A nanobody against the flagellar regulator FlaF

The surface that this nanobody covered on FlaF, a flagellar biosynthesis regulatory protein from Hyphomicrobiales, was mostly helical. Two stretches of helix presented leucines and a tyrosine, with charged and polar side chains around them. Every structure and binding effect described here was predicted by computation, and none was measured.

Target sequence: MRSAAQAYKNVSRQTSSPRELEASLLLQAAARLQAVQENWDSDNGARAKLDDALLYNRKLWSVFVGDMADASHPMPRELRQNFLNIGLFVMNHTVTVMSNPQPERLGSLININREIAAGLLGRA

Starting nanobody: QVQLQESGGGLVQPGGSLRLSCTASESKAFVYLMGWYRQISGKERELVARINIGDGSADYSDSVKGRFTITRDNTKNTVYLQMNSLKRGDTAVYYCNAEALGRGRELDIWGQGTQVTVSS

Folding the sequences together gives this model.
């Protein structure tokens, strides 16, 4: 018998709206960053885990930025611009954290992802 | 566009081992799930194994549990399928699959397939 976690994952993968997929990926990226933040004082592999989580989140946001920069995107221009500004902050802040890692610097990235995911799901 | 480069198939005797690899090309799409399906001659394509790129969790079909292991190397955008204790019933074309988010769309990408033949 499959584990409950595996069974849930299989069911949720069947078909998702793009907003639900985008929200789940944002929350997964936030969870990875939070795990790094919570386990900061571990010396073994901590820097590699931080870099991996940061680059994963940056790659996700690069897709969102590319999507919102497309003039054919159906979202209203003002909302697209707000999304692009957030993405620019994420890109720049990621570089800052990689250059000078401190656990409290992850907080804004985690919060941004959670707030955007809530908005995509209609919960904000 | 994401393209998948597969390798590692071939001919092996029962009880033997093979390792398949699949590398996703650099792209503007965000790959979040990768895995392997197989098509046994005369049958529908079926899941073998898949792995979540973000957290490394993996799913296996019951027929391969305990014999096959999927792993990832995110620095190389590559997943590996270690196939141990191979049986004649594992003979199939093995297809790498990736699911990605690309510009607000879900993308379902397939490799060209790699033949695995288990025969004495």
């Amino acid at each position: 018998m499959r584990s409950a976690a595996q069974a849930y994952k299989n069911v949720s993968r069947q078909t998702s709206s793009p907003r639900e997929l985008e929200a789940s990926l944002l929350l997964q990226a936030a969870a990875r960053l939070q795990a790094v933040q919570e386990n900061w004082d571990s010396d073994n592999g901590a820097r590699a885990k931080l870099d991996d989580a940061l680059l994963y989140n940056r790659k996700l946001w690069s897709v969102f930025v590319g999507d919102m920069a497309d003039a054919s995107h159906p979202m209203p221009r003002e909302l697209r611009q707000n999304f692009l500004n957030i993405g620019l902050f994420v890109m720049n802040h990621t570089v800052t954290v990689m250059s000078n890692p401190q656990p409290e610097r992850l907080g804004s990235l985690i919060n941004i992802n959670r707030e955007i995911a809530a908005g995509l799901l209609g919960r904000a | 566009q994401v393209q998948l480069q597969e390798s590692g198939g071939g001919l092996v005797q029962p009880g033997g081992s093979l390792r398949l690899s699949c590398t996703a090309s650099e792209s503007k799409a965000f790959v979040y799930l990768m895995g392997w399906y197989r098509q046994i001659s005369g049958k529908e394509r079926e899941l073998v194994a898949r792995i979540n790129i973000g957290d490394g969790s993996a799913d296996y079909s019951d027929s391969v549990k305990g014999r096959f292991t999927i792993t990832r190397d995110n620095t190389k955008n590559t997943v590996y399928l270690q196939m141990n204790s191979l049986k004649r019933g594992d003979t199939a074309v093995y297809y790498c699959n990736a699911e990605a988010l690309g510009r607000g769309r879900e993308l379902d990408i397939w490799g060209q397939g790699t033949q695995v033949t288990v025969s004495s």

Residues are numbered sequentially along each chain, without an antibody numbering scheme. In the starting model, the nanobody's CDR1 laid F30 against target L25, Y56, K59 and L60, and Y32 against target L21 and L25. From CDR2, N52 and the backbone of G54 hydrogen-bonded to target Q28 and R32, respectively. CDR3 set L101 against target L21, E22, L25 and F64, and reached on to target G66 and D67. Each variant carried one nanobody mutation and was compared with the reference, the best design up to that point, which at first was the starting nanobody.

1. E106D, in CDR3, scored about level with the reference. The glutamate had rested against target L21, and the aspartate did the same. Shortening the side chain by a methylene still left an acid beside a hydrophobic residue, so the chemistry had hardly changed. The starting design remained the reference.

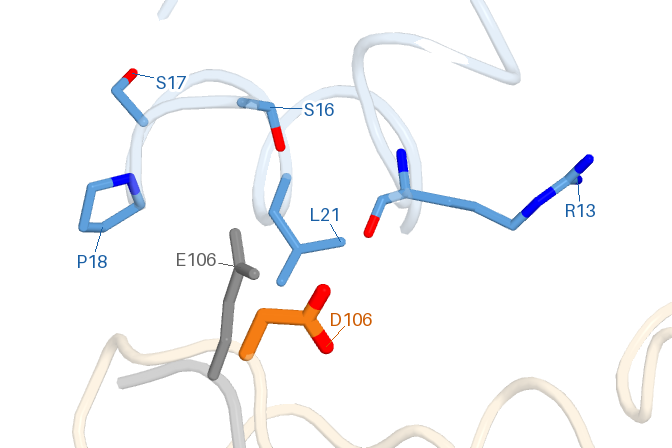
E106D near target P18 and L21, with the old side chain in gray, the new one in orange and target residues in blue. Here and below, any dashes link polar atoms that lie close in one sampled model; a bond that most other predictions lack is treated as absent in the text.

2. A58F, in CDR2, was inferior by the score. The alanine had made no consistent contact with FlaF, and with phenylalanine the complex could not be modelled reliably. The contacts offered no explanation, although a large ring here may have disturbed the nanobody's own structure. The mutation was dropped.

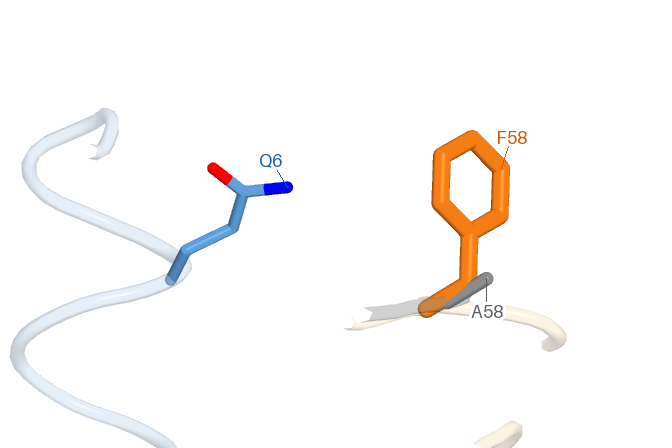
A58F overlaid on the reference pose, with target Q6.

3. L33E, in CDR1, was predicted to weaken binding. The leucine had no regular partner on the target, and the glutamate variant had no dependable placement. Since position 33 directly follows the nanobody's contact residue Y32, a charge there may have unsettled the support for the loop. Leucine stayed.

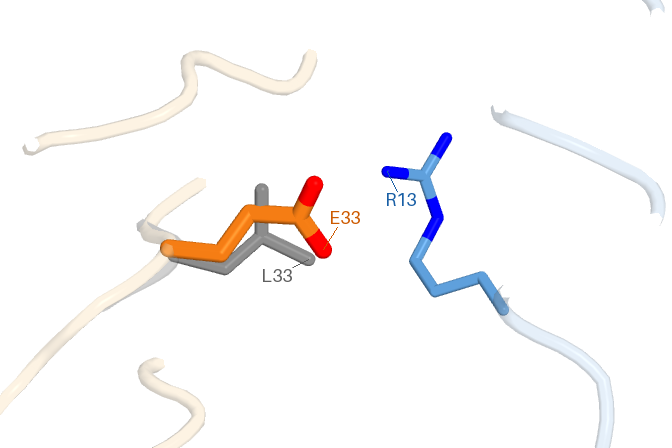
L33E overlaid on the reference pose, with target R13.

4. With E106A in CDR3, the modelled interface improved. Where glutamate had leaned on target L21, alanine only grazed it, so the gain came with less contact. As aspartate had made no difference, the likely benefit was the removal of a negative charge that had no partner and lay beside a leucine. This variant became the reference.

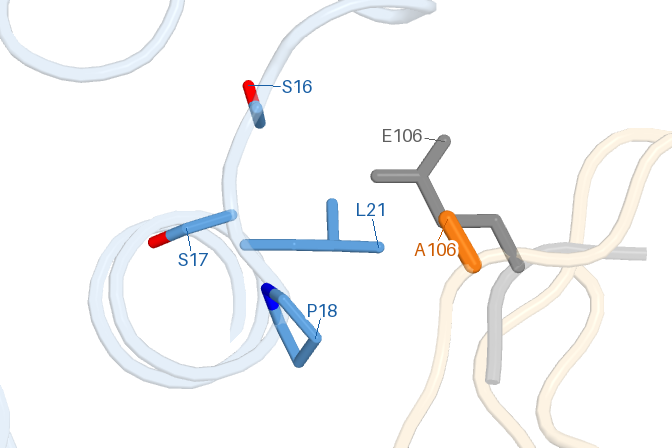
E106A with target S16, S17, P18 and L21.

5. G104S, in CDR3, scored below the new reference. The glycine had sat in light contact with target P18, E22 and D67. Serine formed hydrogen bonds to target E22, D67 and H73, but the neighbouring nanobody residue R103 lost its backbone hydrogen bond to D67. Exposed polar groups already bond well to water, so the new bonds may have been worth too little to pay for adjusting the loop. Glycine was retained.

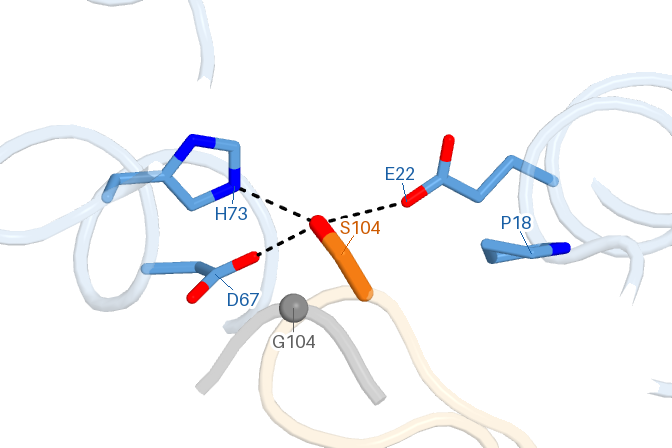
G104S with target P18, E22, D67 and H73.

6. G104Y, at the same position, was predicted to weaken binding greatly. The glycine's slight contacts with target P18, E22 and D67 gave way to a model in which the nanobody's position was uncertain. A spot so close to the target probably had no room for an aromatic ring. The reference was unchanged.

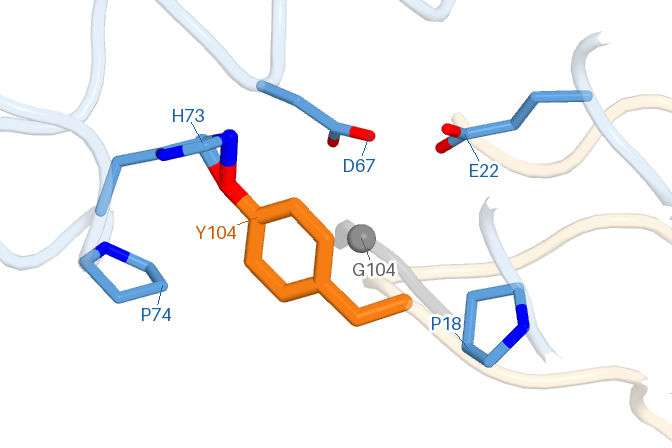
G104Y with target P18, E22, D67, H73 and P74.

7. S27P, in CDR1, left the score essentially where it was. In the reference, serine only brushed target K59, whereas proline made a backbone hydrogen bond to it, as serine had in the starting model. Proline lacks an amide hydrogen but can still accept a bond through its carbonyl. The loop apparently tolerated the ring without profiting from it, and serine was kept.

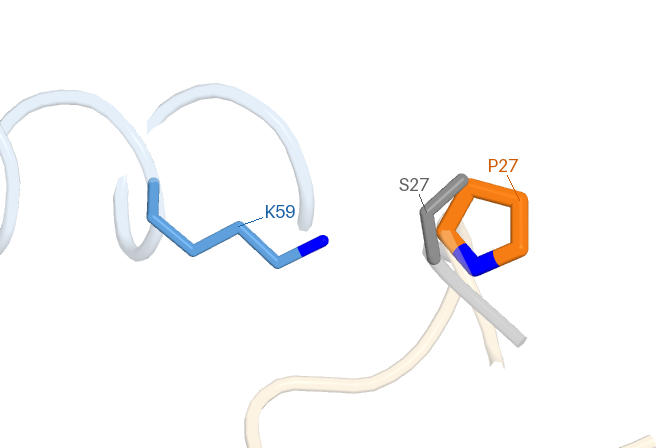
S27P beside target K59.

8. F30L, in CDR1, was superior by the score. Phenylalanine had spanned target L25, Y56, K59, L60 and V63, while leucine held just Y56, K59 and L60. The nanobody also shifted on the target: its L101 gained contact with V63 and left F64, and its R103 lost the backbone hydrogen bond to D67. I read this as a matter of shape, with a smaller side chain that was still hydrophobic letting the loops seat better. The new reference carried E106A and F30L.

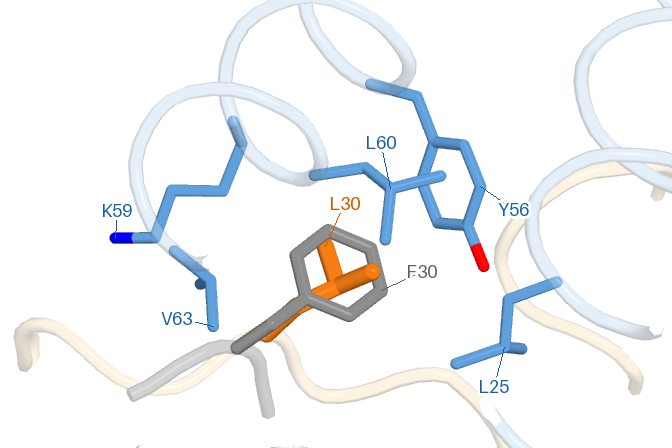
F30L with target L25, Y56, K59, L60 and V63.

9. When G104S was made on this background, the modelled interface deteriorated. In place of glycine's marginal contacts with target P18, E22 and D67, serine hydrogen-bonded to D67 through both backbone and side chain, and nanobody R103 came to lie against target G66. The added contacts did not account for the decline, though serine may again have strained a turn that glycine adopted easily. It was not carried forward.

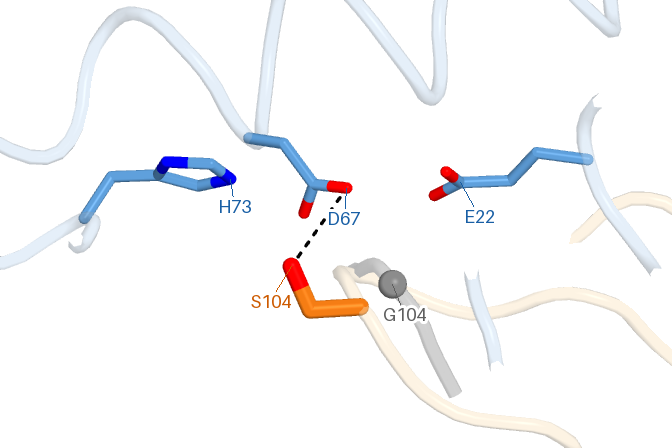
G104S with target E22, D67 and H73.

10. K28N, in CDR1, made no appreciable difference to predicted binding. Lysine and asparagine both merely skimmed target K59 and V63, although the nanobody moved somewhat. Removing a positive charge near a target lysine might have been expected to help, but this side chain seemed too peripheral to matter. The reference kept its lysine.

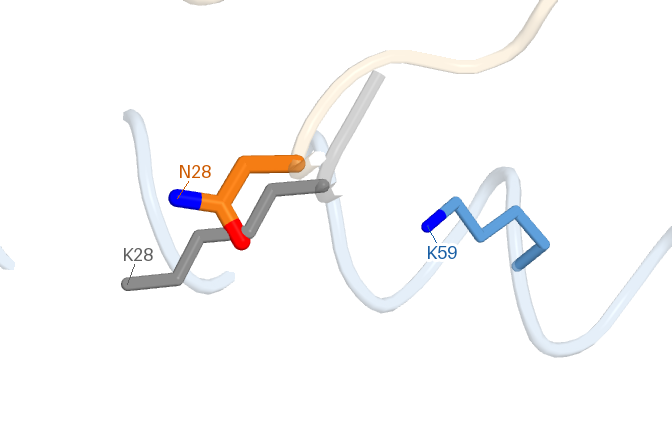
K28N beside target K59.

11. G102L, in CDR3, was predicted to strengthen binding. Glycine had made no lasting contact, whereas leucine lightly touched target V63, and the binding position shifted. Leucine is a natural partner for valine, but so faint a contact was probably not the whole reason. Replacing a glycine may also have steadied the loop next to nanobody L101. G102L joined E106A and F30L in the reference.

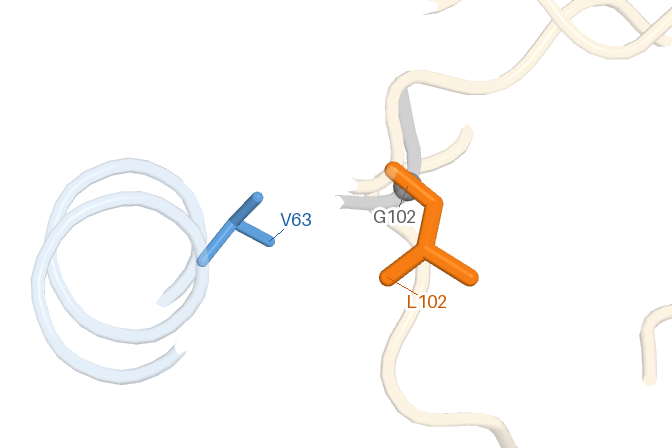
G102L beside target V63.

12. S27W, in CDR1, scored far below the reference. Serine's backbone hydrogen bond to target K59 was present in this reference and survived with tryptophan, so the contacts did not explain the drop. Given that the compact proline had been tolerated, the bulk of an indole with no new partner was a plausible cause. Serine remained.

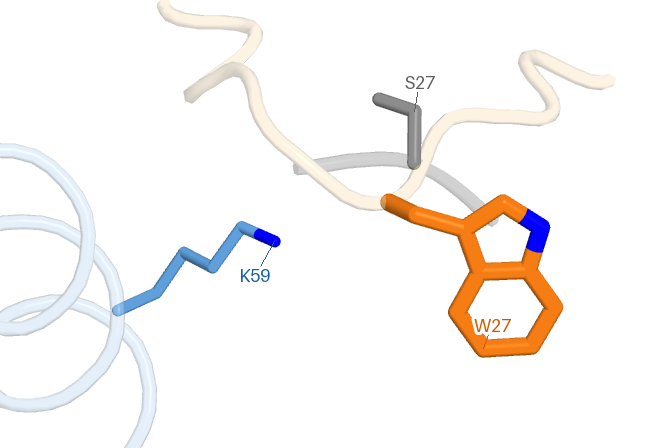
S27W beside target K59.

13. With L30N in CDR1, the modelled interface deteriorated sharply. Leucine had nestled against target Y56, K59 and L60, and the asparagine variant yielded no trustworthy arrangement of the complex. The two side chains are similar in size, which pointed to polarity: an amide would have to shed water to enter a largely hydrophobic site. Leucine was kept.

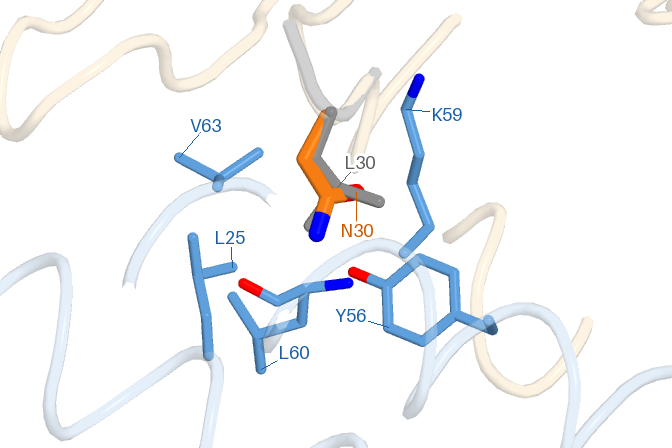
L30N overlaid on the reference pose, with target L25, Y56, K59, L60 and V63.

14. G104S, now in a CDR3 containing L102, scored about the same as the reference. Glycine still lay loosely against target P18, E22 and D67, and this time serine hydrogen-bonded to E22 and not to D67. The earlier penalty had gone, perhaps because the altered loop could accommodate serine without being drawn toward D67. With nothing gained, glycine stayed.

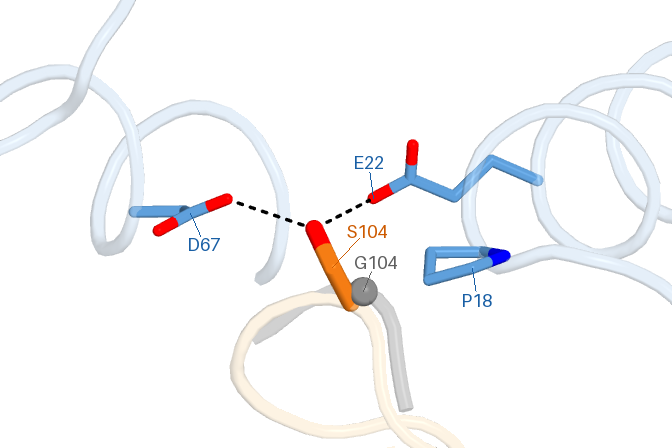
G104S with target P18, E22 and D67.

15. G54N, in CDR2, scored above the reference. Glycine had made only glancing contact with target Q28, R32 and Y56. Asparagine hydrogen-bonded to the backbone of Q28, bonded to R32 through its own backbone, and lay against R32 and Y56. It appeared to fill a gap with a group suited to these polar neighbours, and asparagine also readily takes up the backbone angles common for glycine in turns. The mutation was added to the reference.

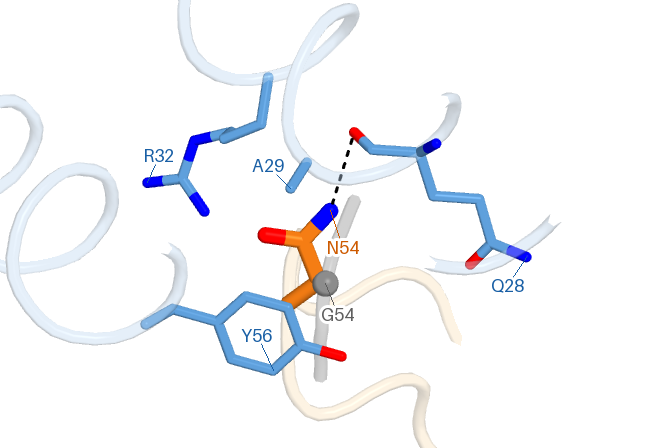
G54N with target Q28, A29, R32 and Y56.

16. L30F, restoring the original CDR1 residue, was far inferior by the score. The ring reached target L25 and V63 in addition to leucine's partners Y56, K59 and L60, and nanobody E99 gained a salt bridge to target R13. However, nanobody S27 lost its backbone hydrogen bond to K59, and L101 lost contact with V63. This supported the idea that phenylalanine touched more of the target at the expense of the fit around it. The reference retained leucine.

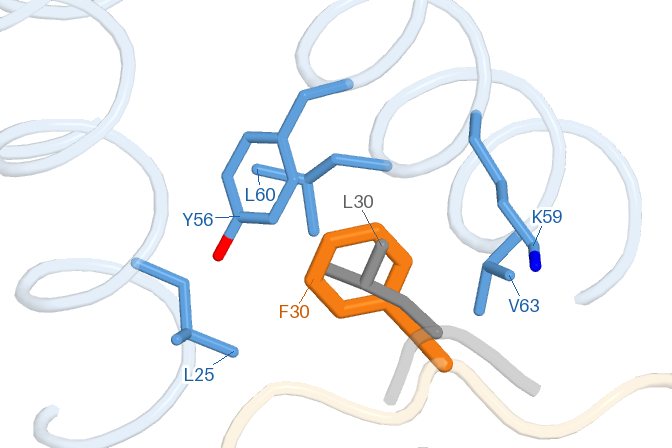
L30F with target L25, Y56, K59, L60 and V63.

17. For L101D, in CDR3, the prediction was much weaker binding. Leucine had covered target L21, E22, L25 and V63, and with aspartate no credible binding position emerged. The mutation removed hydrophobic surface and would have put a negative charge among nonpolar residues and next to the acidic E22, and either effect could have been responsible. It was discarded.

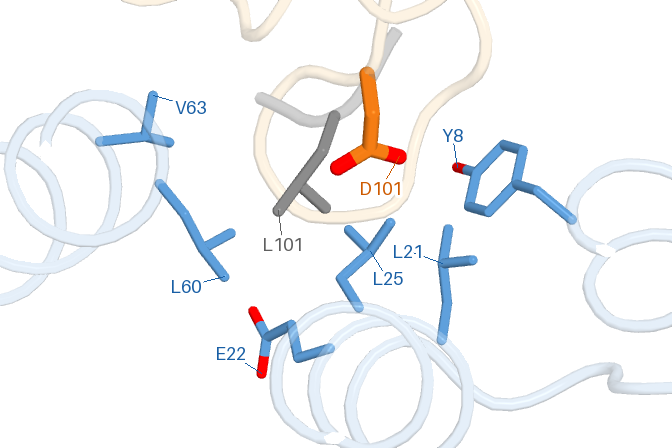
L101D with target Y8, L21, E22, L25, L60 and V63.

The best design was the reference established by variant 15, carrying F30L, G54N, G102L and E106A. It scored far above the starting nanobody, and its interface was predicted with confidence.

Final nanobody: QVQLQESGGGLVQPGGSLRLSCTASESKALVYLMGWYRQISGKERELVARININDGSADYSDSVKGRFTITRDNTKNTVYLQMNSLKRGDTAVYYCNAEALLRGRALDIWGQGTQVTVSS

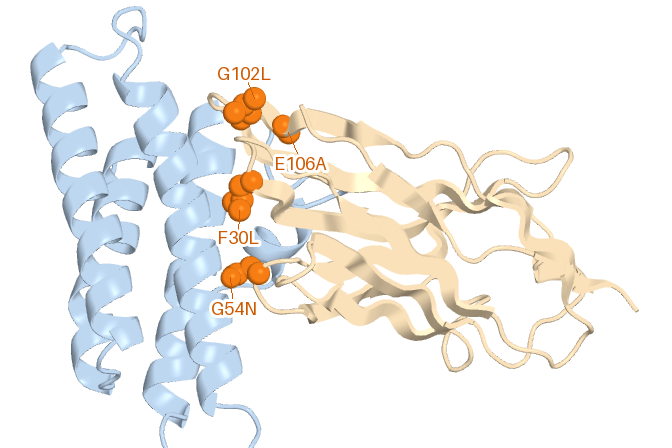
The whole final complex, with FlaF in pale blue, the nanobody in pale orange and the side chains that differ from the start as orange spheres.

Against this face of FlaF, the predictions favored well-fitted hydrophobic side chains at the centre. Nanobody L30 sat on target Y56, K59 and L60, and L101 on target L21, E22, L25 and V63. Position 30 did best with leucine, as phenylalanine seemed too large and asparagine too polar. Leucine was also preferred to glycine at 102, near target V63, and alanine to an acid at 106, near target L21. Nanobody Y32 and I53 added contacts with target L21 and L25 and with Y56, respectively, but were never varied.

At the edges, the predictions favored asparagine at 54, facing target Q28, R32 and Y56, a compact residue at 27, whose backbone bonded to target K59, and glycine at 104, where serine was at best neutral. The final model also held polar links from untested positions: nanobody N52 to target Q28, nanobody R72 and N74 to target D52, and nanobody R103 to target D70, although R72 lay close to the like charge of target R32. The changes to avoid, by these predictions, were large aromatics at 27, 58 and 104, an acid at 33 or 101, and any move away from leucine at 30 to phenylalanine or asparagine. Additional contacts alone were a poor guide to a better score.